# Substitutions in a minibinder against a RovC-like protein

The target is the T6SS transcription factor RovC-like DNA binding domain-containing protein from Alphaproteobacteria.

Target sequence: MRTSAELDPDVADEAPTGDAITAYDEQHFVTYLRLLDAKAENADWKEVARIVLHRDPVAEELRSYRCWQSHLERAQWLSREGYKRLLEQAAANNA

Starting binder sequence: SRIREEFYENPEESPVSFAIAVIFIFIETLLRAIERGALDGEELYRSAVELLEEAKRQRKYLSDGRKEWFDRVAERLERRMERAAELIRRRRQ

The predicted pose of the binder on its target:
């Protein structure tokens, strides 16, 4: 069984950018899935930042918003484009 | 989301299984938009169909446990897609 620590990892202030899957991304797949779920439910970004990203938007609103915005954008990129990079890796490994 | 919760009941980590989970959640997001009356519902529906077909092409790389999970989610999404298609047709008429 995988450890629960990887199910709720610490989160950087800003997510990676770019077209390649990074080690950070791999360690935050759960975070990204949670953000996509929350977006589908139209959840309040402040609630999401508190619960998923472990931020305090009351104490640090701008920092929390940037953390939420960057990670959501990364998750959305994964949903629209980045998953193709993952599928290409899997096909190469199984070839 | 039930997709994410079901996915992590199996601790197996693989890029293919994660990519499929991402695809499934994105399909669910598209279907939710259609259900809420999105003006481009038919285009969103075609995107959902294409994504599900891509996920189905990748099923063969999954372990047996992940195949079971795959089939449960895919069936649920397909039923939801059928209902979304009916909503689109009714709104156009």
């Amino acid at each position: 069984m995988r450890t629960s620590a990887e199910l709720d990892p610490d989160v950087a202030d800003e997510a990676p950018t770019g077209d390649a899957i990074t080690a950070y991304d791999e360690q935050h797949f759960v975070t990204y899935l949670r953000l996509l779920d929350a977006k589908a439910e139209n959840a309040d970004w402040k609630e999401v930042a508190r619960i998923v990203l472990h931020r305090d938007p009351v104490a640090e609103e701008l920092r929390s918003y940037r953390c939420w915005q960057s990670h959501l954008e990364r998750a959305q990129w994964l949903s629209r484009e980045g998953y193709k990079r993952l599928l290409e890796q899997a096909a190469a490994n199984n070839a | 989301s039930r997709i994410r919760e079901e996915f992590y009941e199996n601790p197996e980590e693989s890029p293919v299984s994660f990519a499929i989970a991402v695809i499934f959640i994105f399909i669910e997001t598209l279907l939710r938009a259609i259900e809420r009356g999105a003006l481009d519902g038919e285009e969103l529906y075609r995107s959902a169909v294409e994504l599900l077909e891509e996920a189905k092409r990748q099923r063969k790389y999954l372990s047996d446990g992940r195949k079971e999970w795959f089939d449960r989610v895919a069936e649920r999404l397909e039923r939801r897609m059928e209902r979304a298609a009916e909503l689109i047709r009714r709104r156009r008429q």

None of these binders has been made or tested, so every structure and outcome is computed rather than measured.

## 1. F26→R

The starting binder is the first template, the design against which a variant is compared. Its F26, in helix 2, rests against target S79 and R80. Would F26→R make predicted binding worse or better?

Better, and this variant becomes the template. R26 hydrogen-bonds to target Y83, suggesting that a polar side chain suits this spot. Packing also shifts elsewhere: binder P15 gains target F29 and L86, while binder I25 loses target L33 and L36.

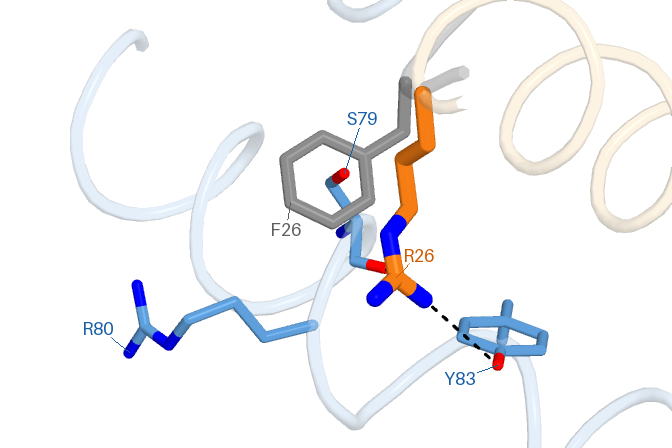
F26→R beside target S79, R80 and Y83, with the old side chain gray, the new one orange and target residues blue. The close-ups each come from a single predicted structure, whose polar contacts are dashed; a bond that most other predictions lack is treated as absent in the text.

## 2. R4→Q + R26→I

Binder R4, in helix 1, forms a salt bridge with target D37, and binder R26 hydrogen-bonds to target Y83. Does R4→Q + R26→I sacrifice predicted binding strength?

Yes, a great deal, and the template stays. The binder can no longer be placed reliably on the target. Removing those polar interactions may be responsible, but neither substitution can be blamed individually.

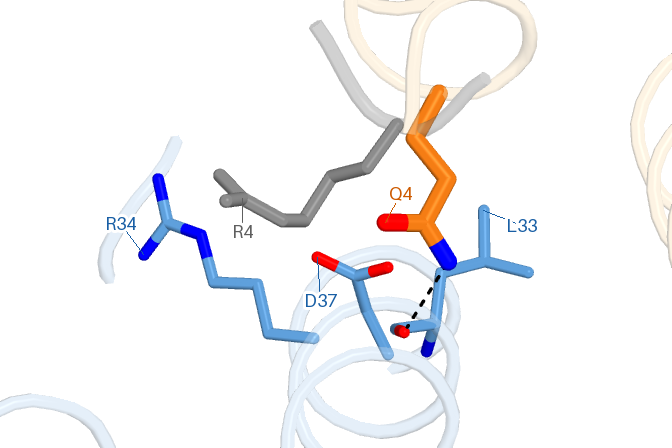
R4→Q with target L33, R34 and D37.

## 3. A19→V

Binder A19, in helix 2, nestles among target Y83, L86 and L87. Is A19→V bad news for modelled binding?

Yes, it is, so alanine stays. Valine reaches the same neighbors, but binder V22 and I23 lose target Y83, and binder S1 loses its backbone hydrogen bond to target D37. The branched side chain probably wedges the surfaces apart.

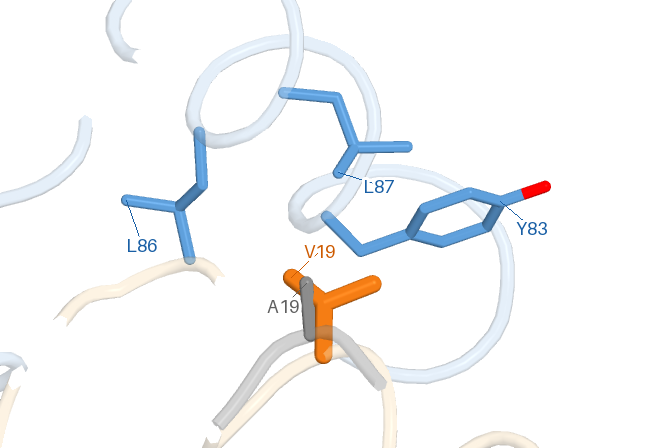
A19→V among target Y83, L86 and L87.

## 4. R4→L + E13→V

Binder R4 pairs with target D37, while binder E13, in a loop, only grazes target F29 and V30. If the template acquires R4→L + E13→V, which way is binding expected to move?

Sharply upward, and both substitutions enter the template. L4 lies against target L33 and D37, and V13 against target A5 and F29. Binder S1 gains a hydrogen bond to target D37, although binder R26 loses its bond to target Y83. Covering hydrophobic surface plausibly outweighs the lost salt bridge, but each substitution's share is unknown.

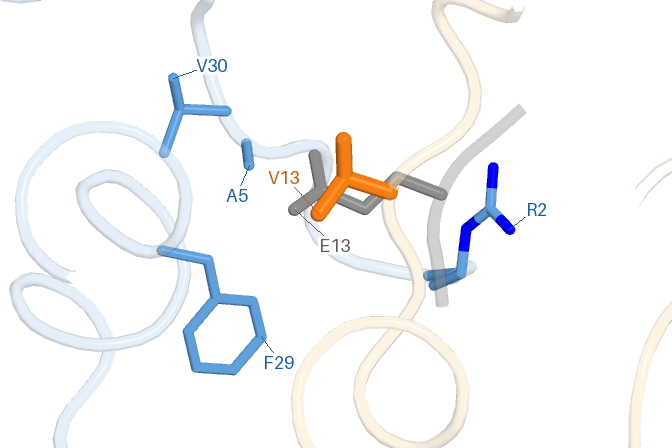
E13→V near target A5, F29 and V30.

## 5. P15→I + A21→L

In binder helix 2, P15 touches target F29 and L86, and A21 touches target L33. How does P15→I + A21→L change predicted affinity?

It lowers it greatly, and neither substitution is kept. No dependable bound arrangement emerges, so there are no new contacts to inspect. One or both larger side chains may crowd a close-fitting surface.

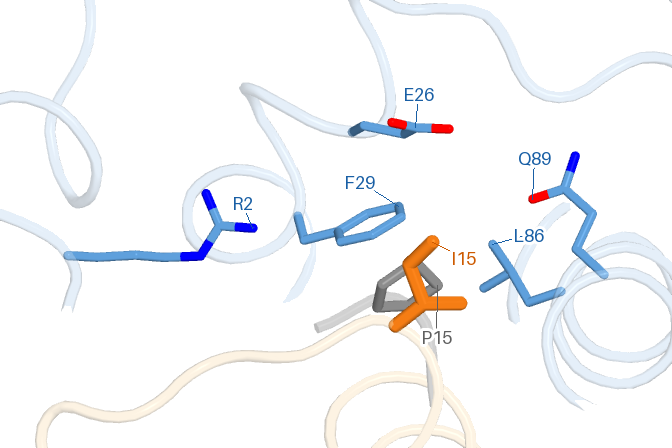
P15→I near target F29, L86 and Q89.

## 6. V13→T + F18→Y

Binder V13 contacts target A5 and F29. Binder F18, in helix 2, sits among target F29, Y32, L33, L78 and L86. Would V13→T + F18→Y make computed binding worse or better?

Far worse, so the template stands. T13 keeps target F29 but loses A5, while Y18 retains the phenylalanine's neighbors. Each substitution brings a hydroxyl into largely nonpolar surroundings, where shedding water is probably costly, though their effects cannot be separated.

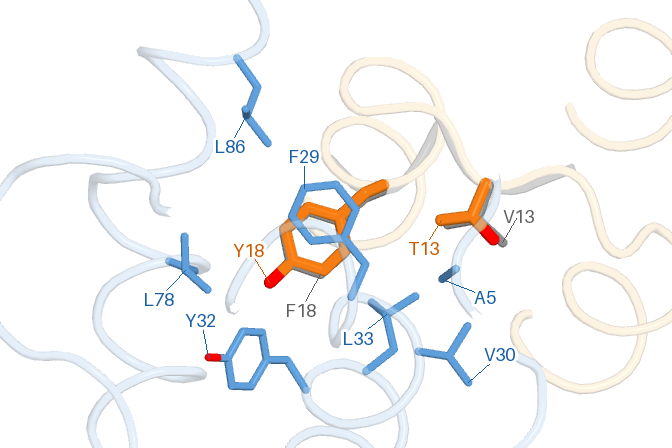
V13→T + F18→Y with target A5, F29, Y32, L33, L78 and L86.

## 7. I23→Y + R32→V

In binder helix 2, I23 leans on target Y83, and R32 just brushes target A40. Does I23→Y + R32→V sacrifice modelled binding strength?

Yes, heavily, and the pair is dropped. Y23 reaches target L87 as well as Y83, V32 makes no lasting contact, and binder F18 loses target Y32. The tyrosine might disturb the fit, or valine might weaken the helix; the contacts do not settle it.

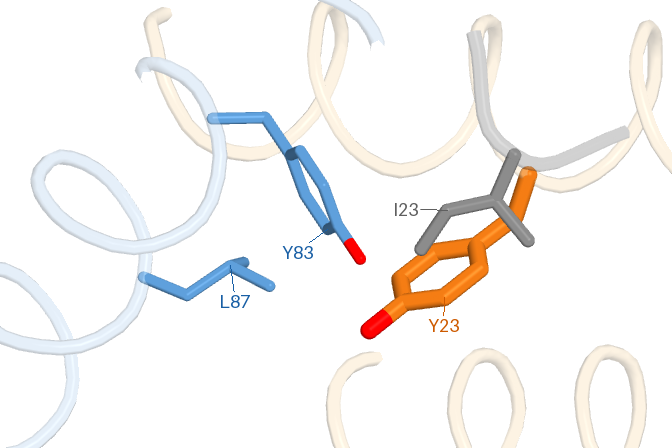
I23→Y beside target Y83 and L87.

## 8. L4→Q + I23→F

Binder L4 meets target L33 and D37, and binder I23 meets target Y83. Is L4→Q + I23→F bad news for predicted binding?

Yes, and the template is unchanged. Q4 keeps target D37 but loses L33. F23 adds target L87, while binder A19 loses target Y83. Either reduced hydrophobic cover at position 4 or extra bulk at position 23 could account for the decline.

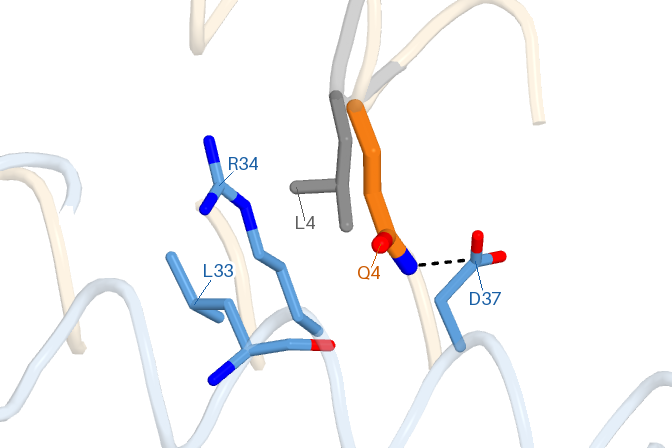
L4→Q beside target L33, R34 and D37.

## 9. F18→A

Binder F18 occupies the pocket formed by target F29, Y32, L33, L78 and L86. If the template acquires F18→A, which way does computed binding move?

Downward, so phenylalanine stays. A18 reaches only target F29. Binder A19 and V22 pick up target L86 and L78, respectively, but apparently cannot make up for a ring that fills the pocket.

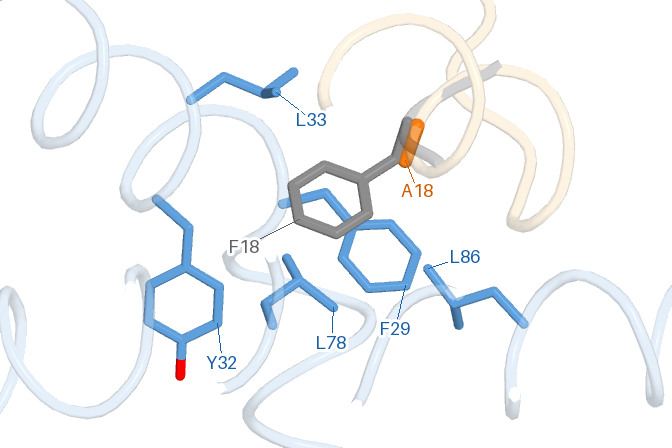
F18→A among target F29, Y32, L33, L78 and L86.

## 10. L4→K

Binder L4 lies across target L33 and D37. How does L4→K change expected affinity?

It lowers it, and leucine is retained. K4 touches target D37 but loses L33, and binder S1 loses a hydrogen bond to that aspartate. Despite the nearby negative charge, this position seems to benefit more from hydrophobic packing than from a positive side chain.

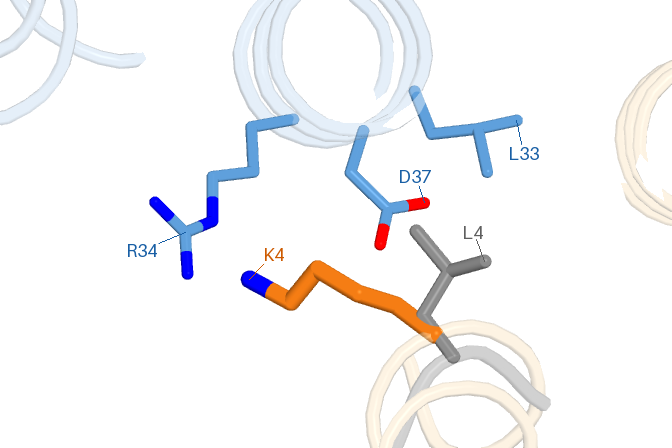
L4→K with target L33, R34 and D37.

## 11. V22→K

Binder V22, in helix 2, is tucked against target L36, S79 and Y83. Would V22→K make predicted binding worse or better?

Much worse, so valine stays. The variant has no reliably modelled position on the target. A long, charged side chain probably cannot be accommodated in this snug, mostly nonpolar part of the interface.

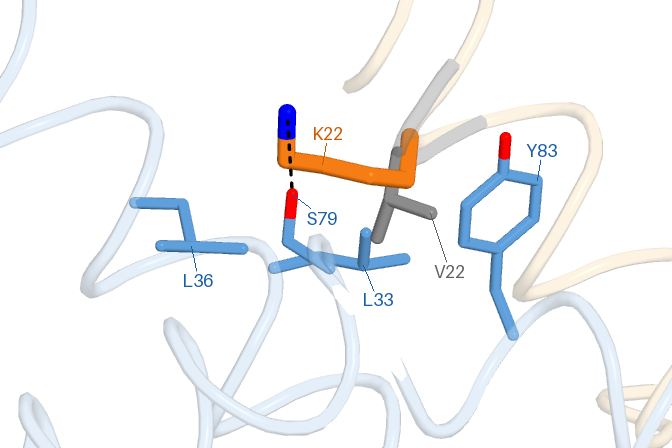
V22→K among target L33, L36, S79 and Y83.

## 12. Y61→H

Binder Y61, in helix 3, rests on target A90, A91 and N94. Does Y61→H sacrifice computed binding strength?

No, strength is roughly preserved, and the template keeps tyrosine. H61 has no persistent target contact, while binder E54 gains target L87. The tyrosine's contacts near the end of the target chain appear dispensable.

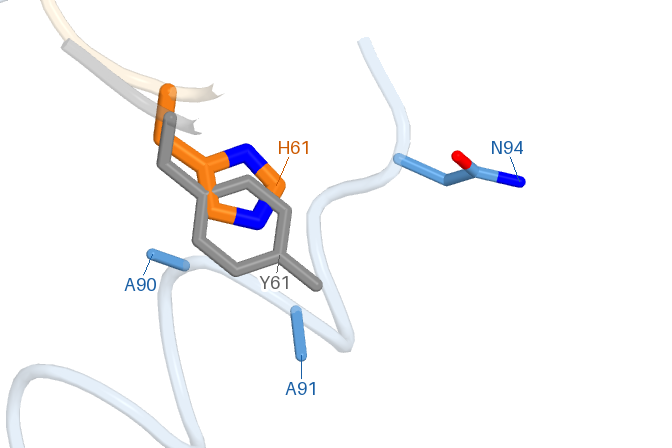
Y61→H near target A90, A91 and N94.

## 13. Q58→Y

Binder Q58, in helix 3, touches target L87. Is Q58→Y bad news for modelled binding?

No, it is good news, and Y58 joins the template. It still touches target L87, while binder V16 gains target A90 and binder E54 gains target L87. The ring may help neighboring residues settle, an indirect benefit that could depend on the rest of the interface.

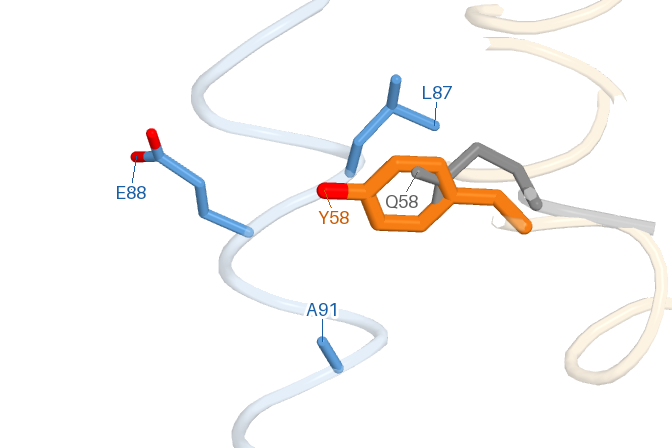
Q58→Y beside target L87, E88 and A91.

## 14. I23→L

Binder I23 sits against target Y83. If the template acquires I23→L, which way is binding expected to move?

Essentially nowhere, and isoleucine stays. L23 maintains the contact with target Y83, although binder E54 loses target L87. These similarly sized aliphatic side chains seem interchangeable here.

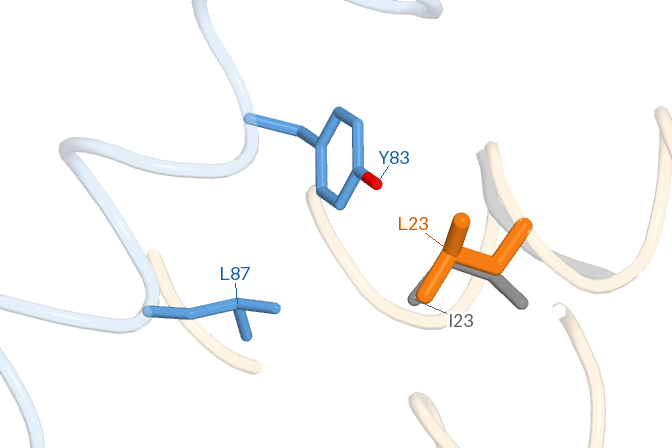
I23→L with target Y83 and L87.

## 15. I25→L + R26→N

In binder helix 2, I25 skims target L33, while R26 lies against target S79 and hydrogen-bonds to its backbone. How does I25→L + R26→N change predicted affinity?

It raises it, and both substitutions pass into the template. L25 lightly touches target L33 and L36, N26 hydrogen-bonds to the backbone and side chain of target S79, and binder V22 gains target Y83. The short amide may match the serine better, though leucine could also contribute.

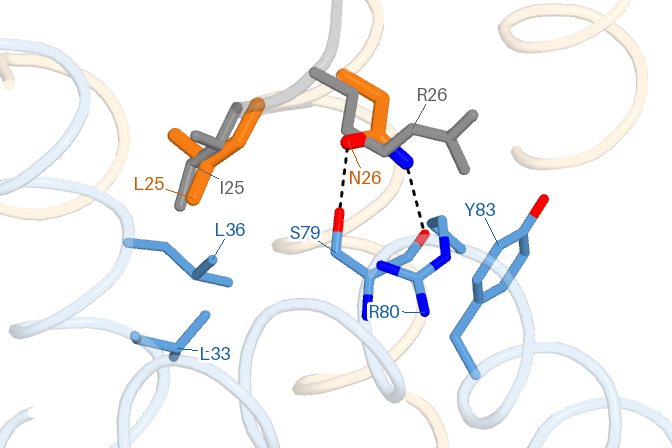
I25→L + R26→N with target L33, L36, S79 and Y83.

## 16. S1→D

At the binder's amino terminus, S1 hydrogen-bonds to target D37 through its backbone and side chain. Would S1→D make computed binding worse or better?

Neither, and serine stays. D1 gives up those bonds and places a negative charge near target D37. A flexible, water-exposed chain end may soften both the loss and the repulsion.

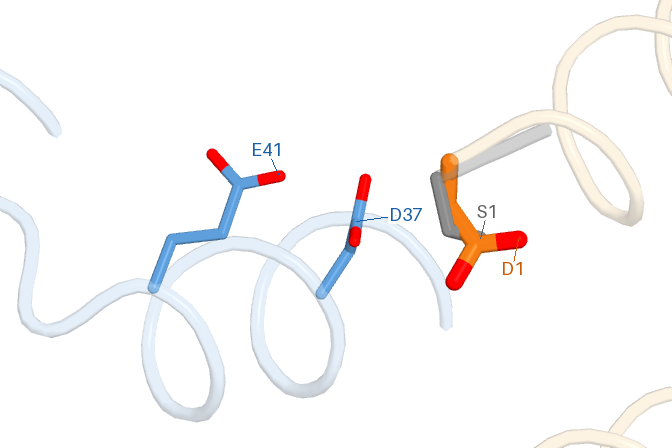
S1→D near target D37 and E41.

## 17. P11→N

Binder P11, in the loop after helix 1, makes only glancing contact with target L7. Does P11→N sacrifice predicted binding strength?

No, it stays about level, and the template is unchanged. N11 is similarly marginal beside target L7, suggesting that this position contributes little to the interface.

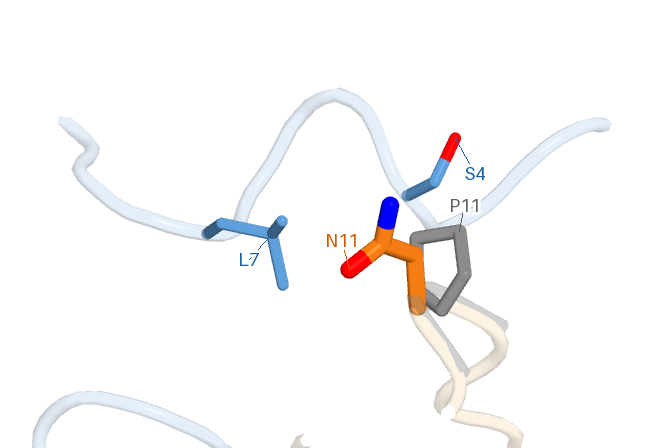
P11→N near target S4 and L7.

## 18. Y58→Q

Binder Y58 leans on target L87. Is Y58→Q, which restores the starting residue, bad news for modelled binding?

It is neither good nor bad, and tyrosine remains. Q58 still touches target L87, but binder V16 loses target A90 and binder E54 loses a hydrogen bond to target Y83. The contacts do not explain why tyrosine helps in variant 13 yet is dispensable here; the intervening substitutions at positions 25 and 26 may matter.

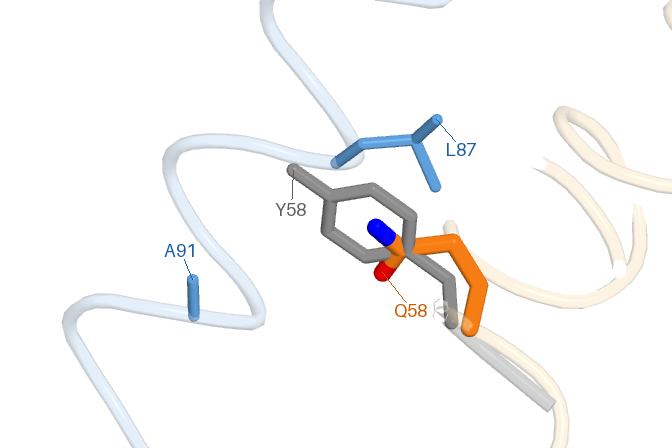
Y58→Q beside target L87 and A91.

## 19. A19→G + N26→Y

Binder A19 fits against target Y83 and L87, and binder N26 hydrogen-bonds to target S79. If the template acquires A19→G + N26→Y, which way does predicted binding move?

Steeply downward, and neither substitution is kept. G19 scarcely reaches target Y83 and L87, and Y26 finds no stable partner. Lost packing, lost hydrogen bonds and glycine's tendency to loosen helices could all contribute.

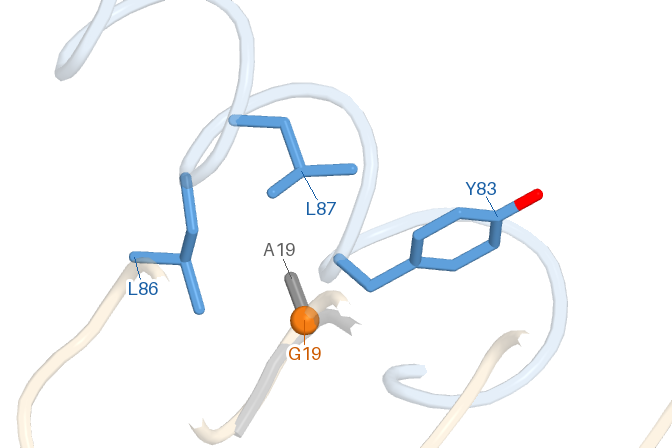
A19→G among target Y83, L86 and L87.

## What the target wants from a binder

Variant 15 is the best overall and is predicted to bind far better than the start, with a confidently modelled interface. It carries R4→L + E13→V + I25→L + F26→N + Q58→Y.

Final binder sequence: SRILEEFYENPEVSPVSFAIAVIFLNIETLLRAIERGALDGEELYRSAVELLEEAKRYRKYLSDGRKEWFDRVAERLERRMERAAELIRRRRQ

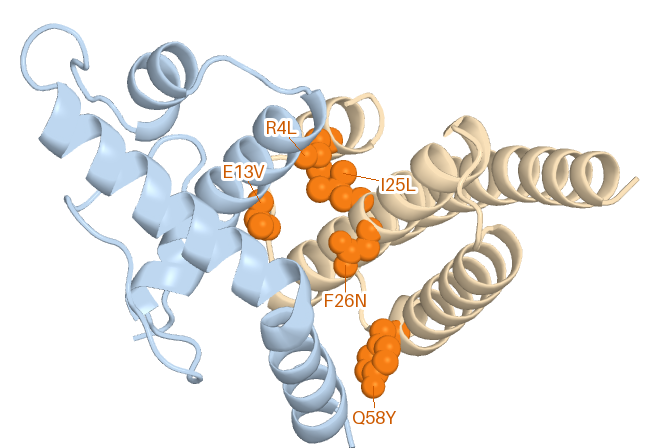
The final complex, with the target pale blue, the binder pale orange and side chains that differ from the start as orange spheres.

The predictions favor a closely fitted hydrophobic face on binder helix 2. It needs phenylalanine at 18 for the pocket around target F29, L33 and L86, alanine at 19 against target Y83 and L87, and a compact nonpolar residue such as valine at 22. Isoleucine or leucine serves at 23, and binder P15 and A21 are best retained, though they are only changed together.

Around that core, the predictions favor leucine at 4 over target L33. Paired substitutions also support valine at 13 against target F29, and asparagine at 26 bonding to target S79, alongside leucine at 25. Tyrosine at 58 helps in one setting only, and binder positions 1, 11 and 61 tolerate the substitutions tried.

The clearest things to avoid in the binder are lysine at 22 or 4, added bulk at 19 and removal of the ring at 18. Paired substitutions further caution against hydroxyls at 13 and 18, aromatic rings at 23, and glycine at 19 combined with tyrosine at 26.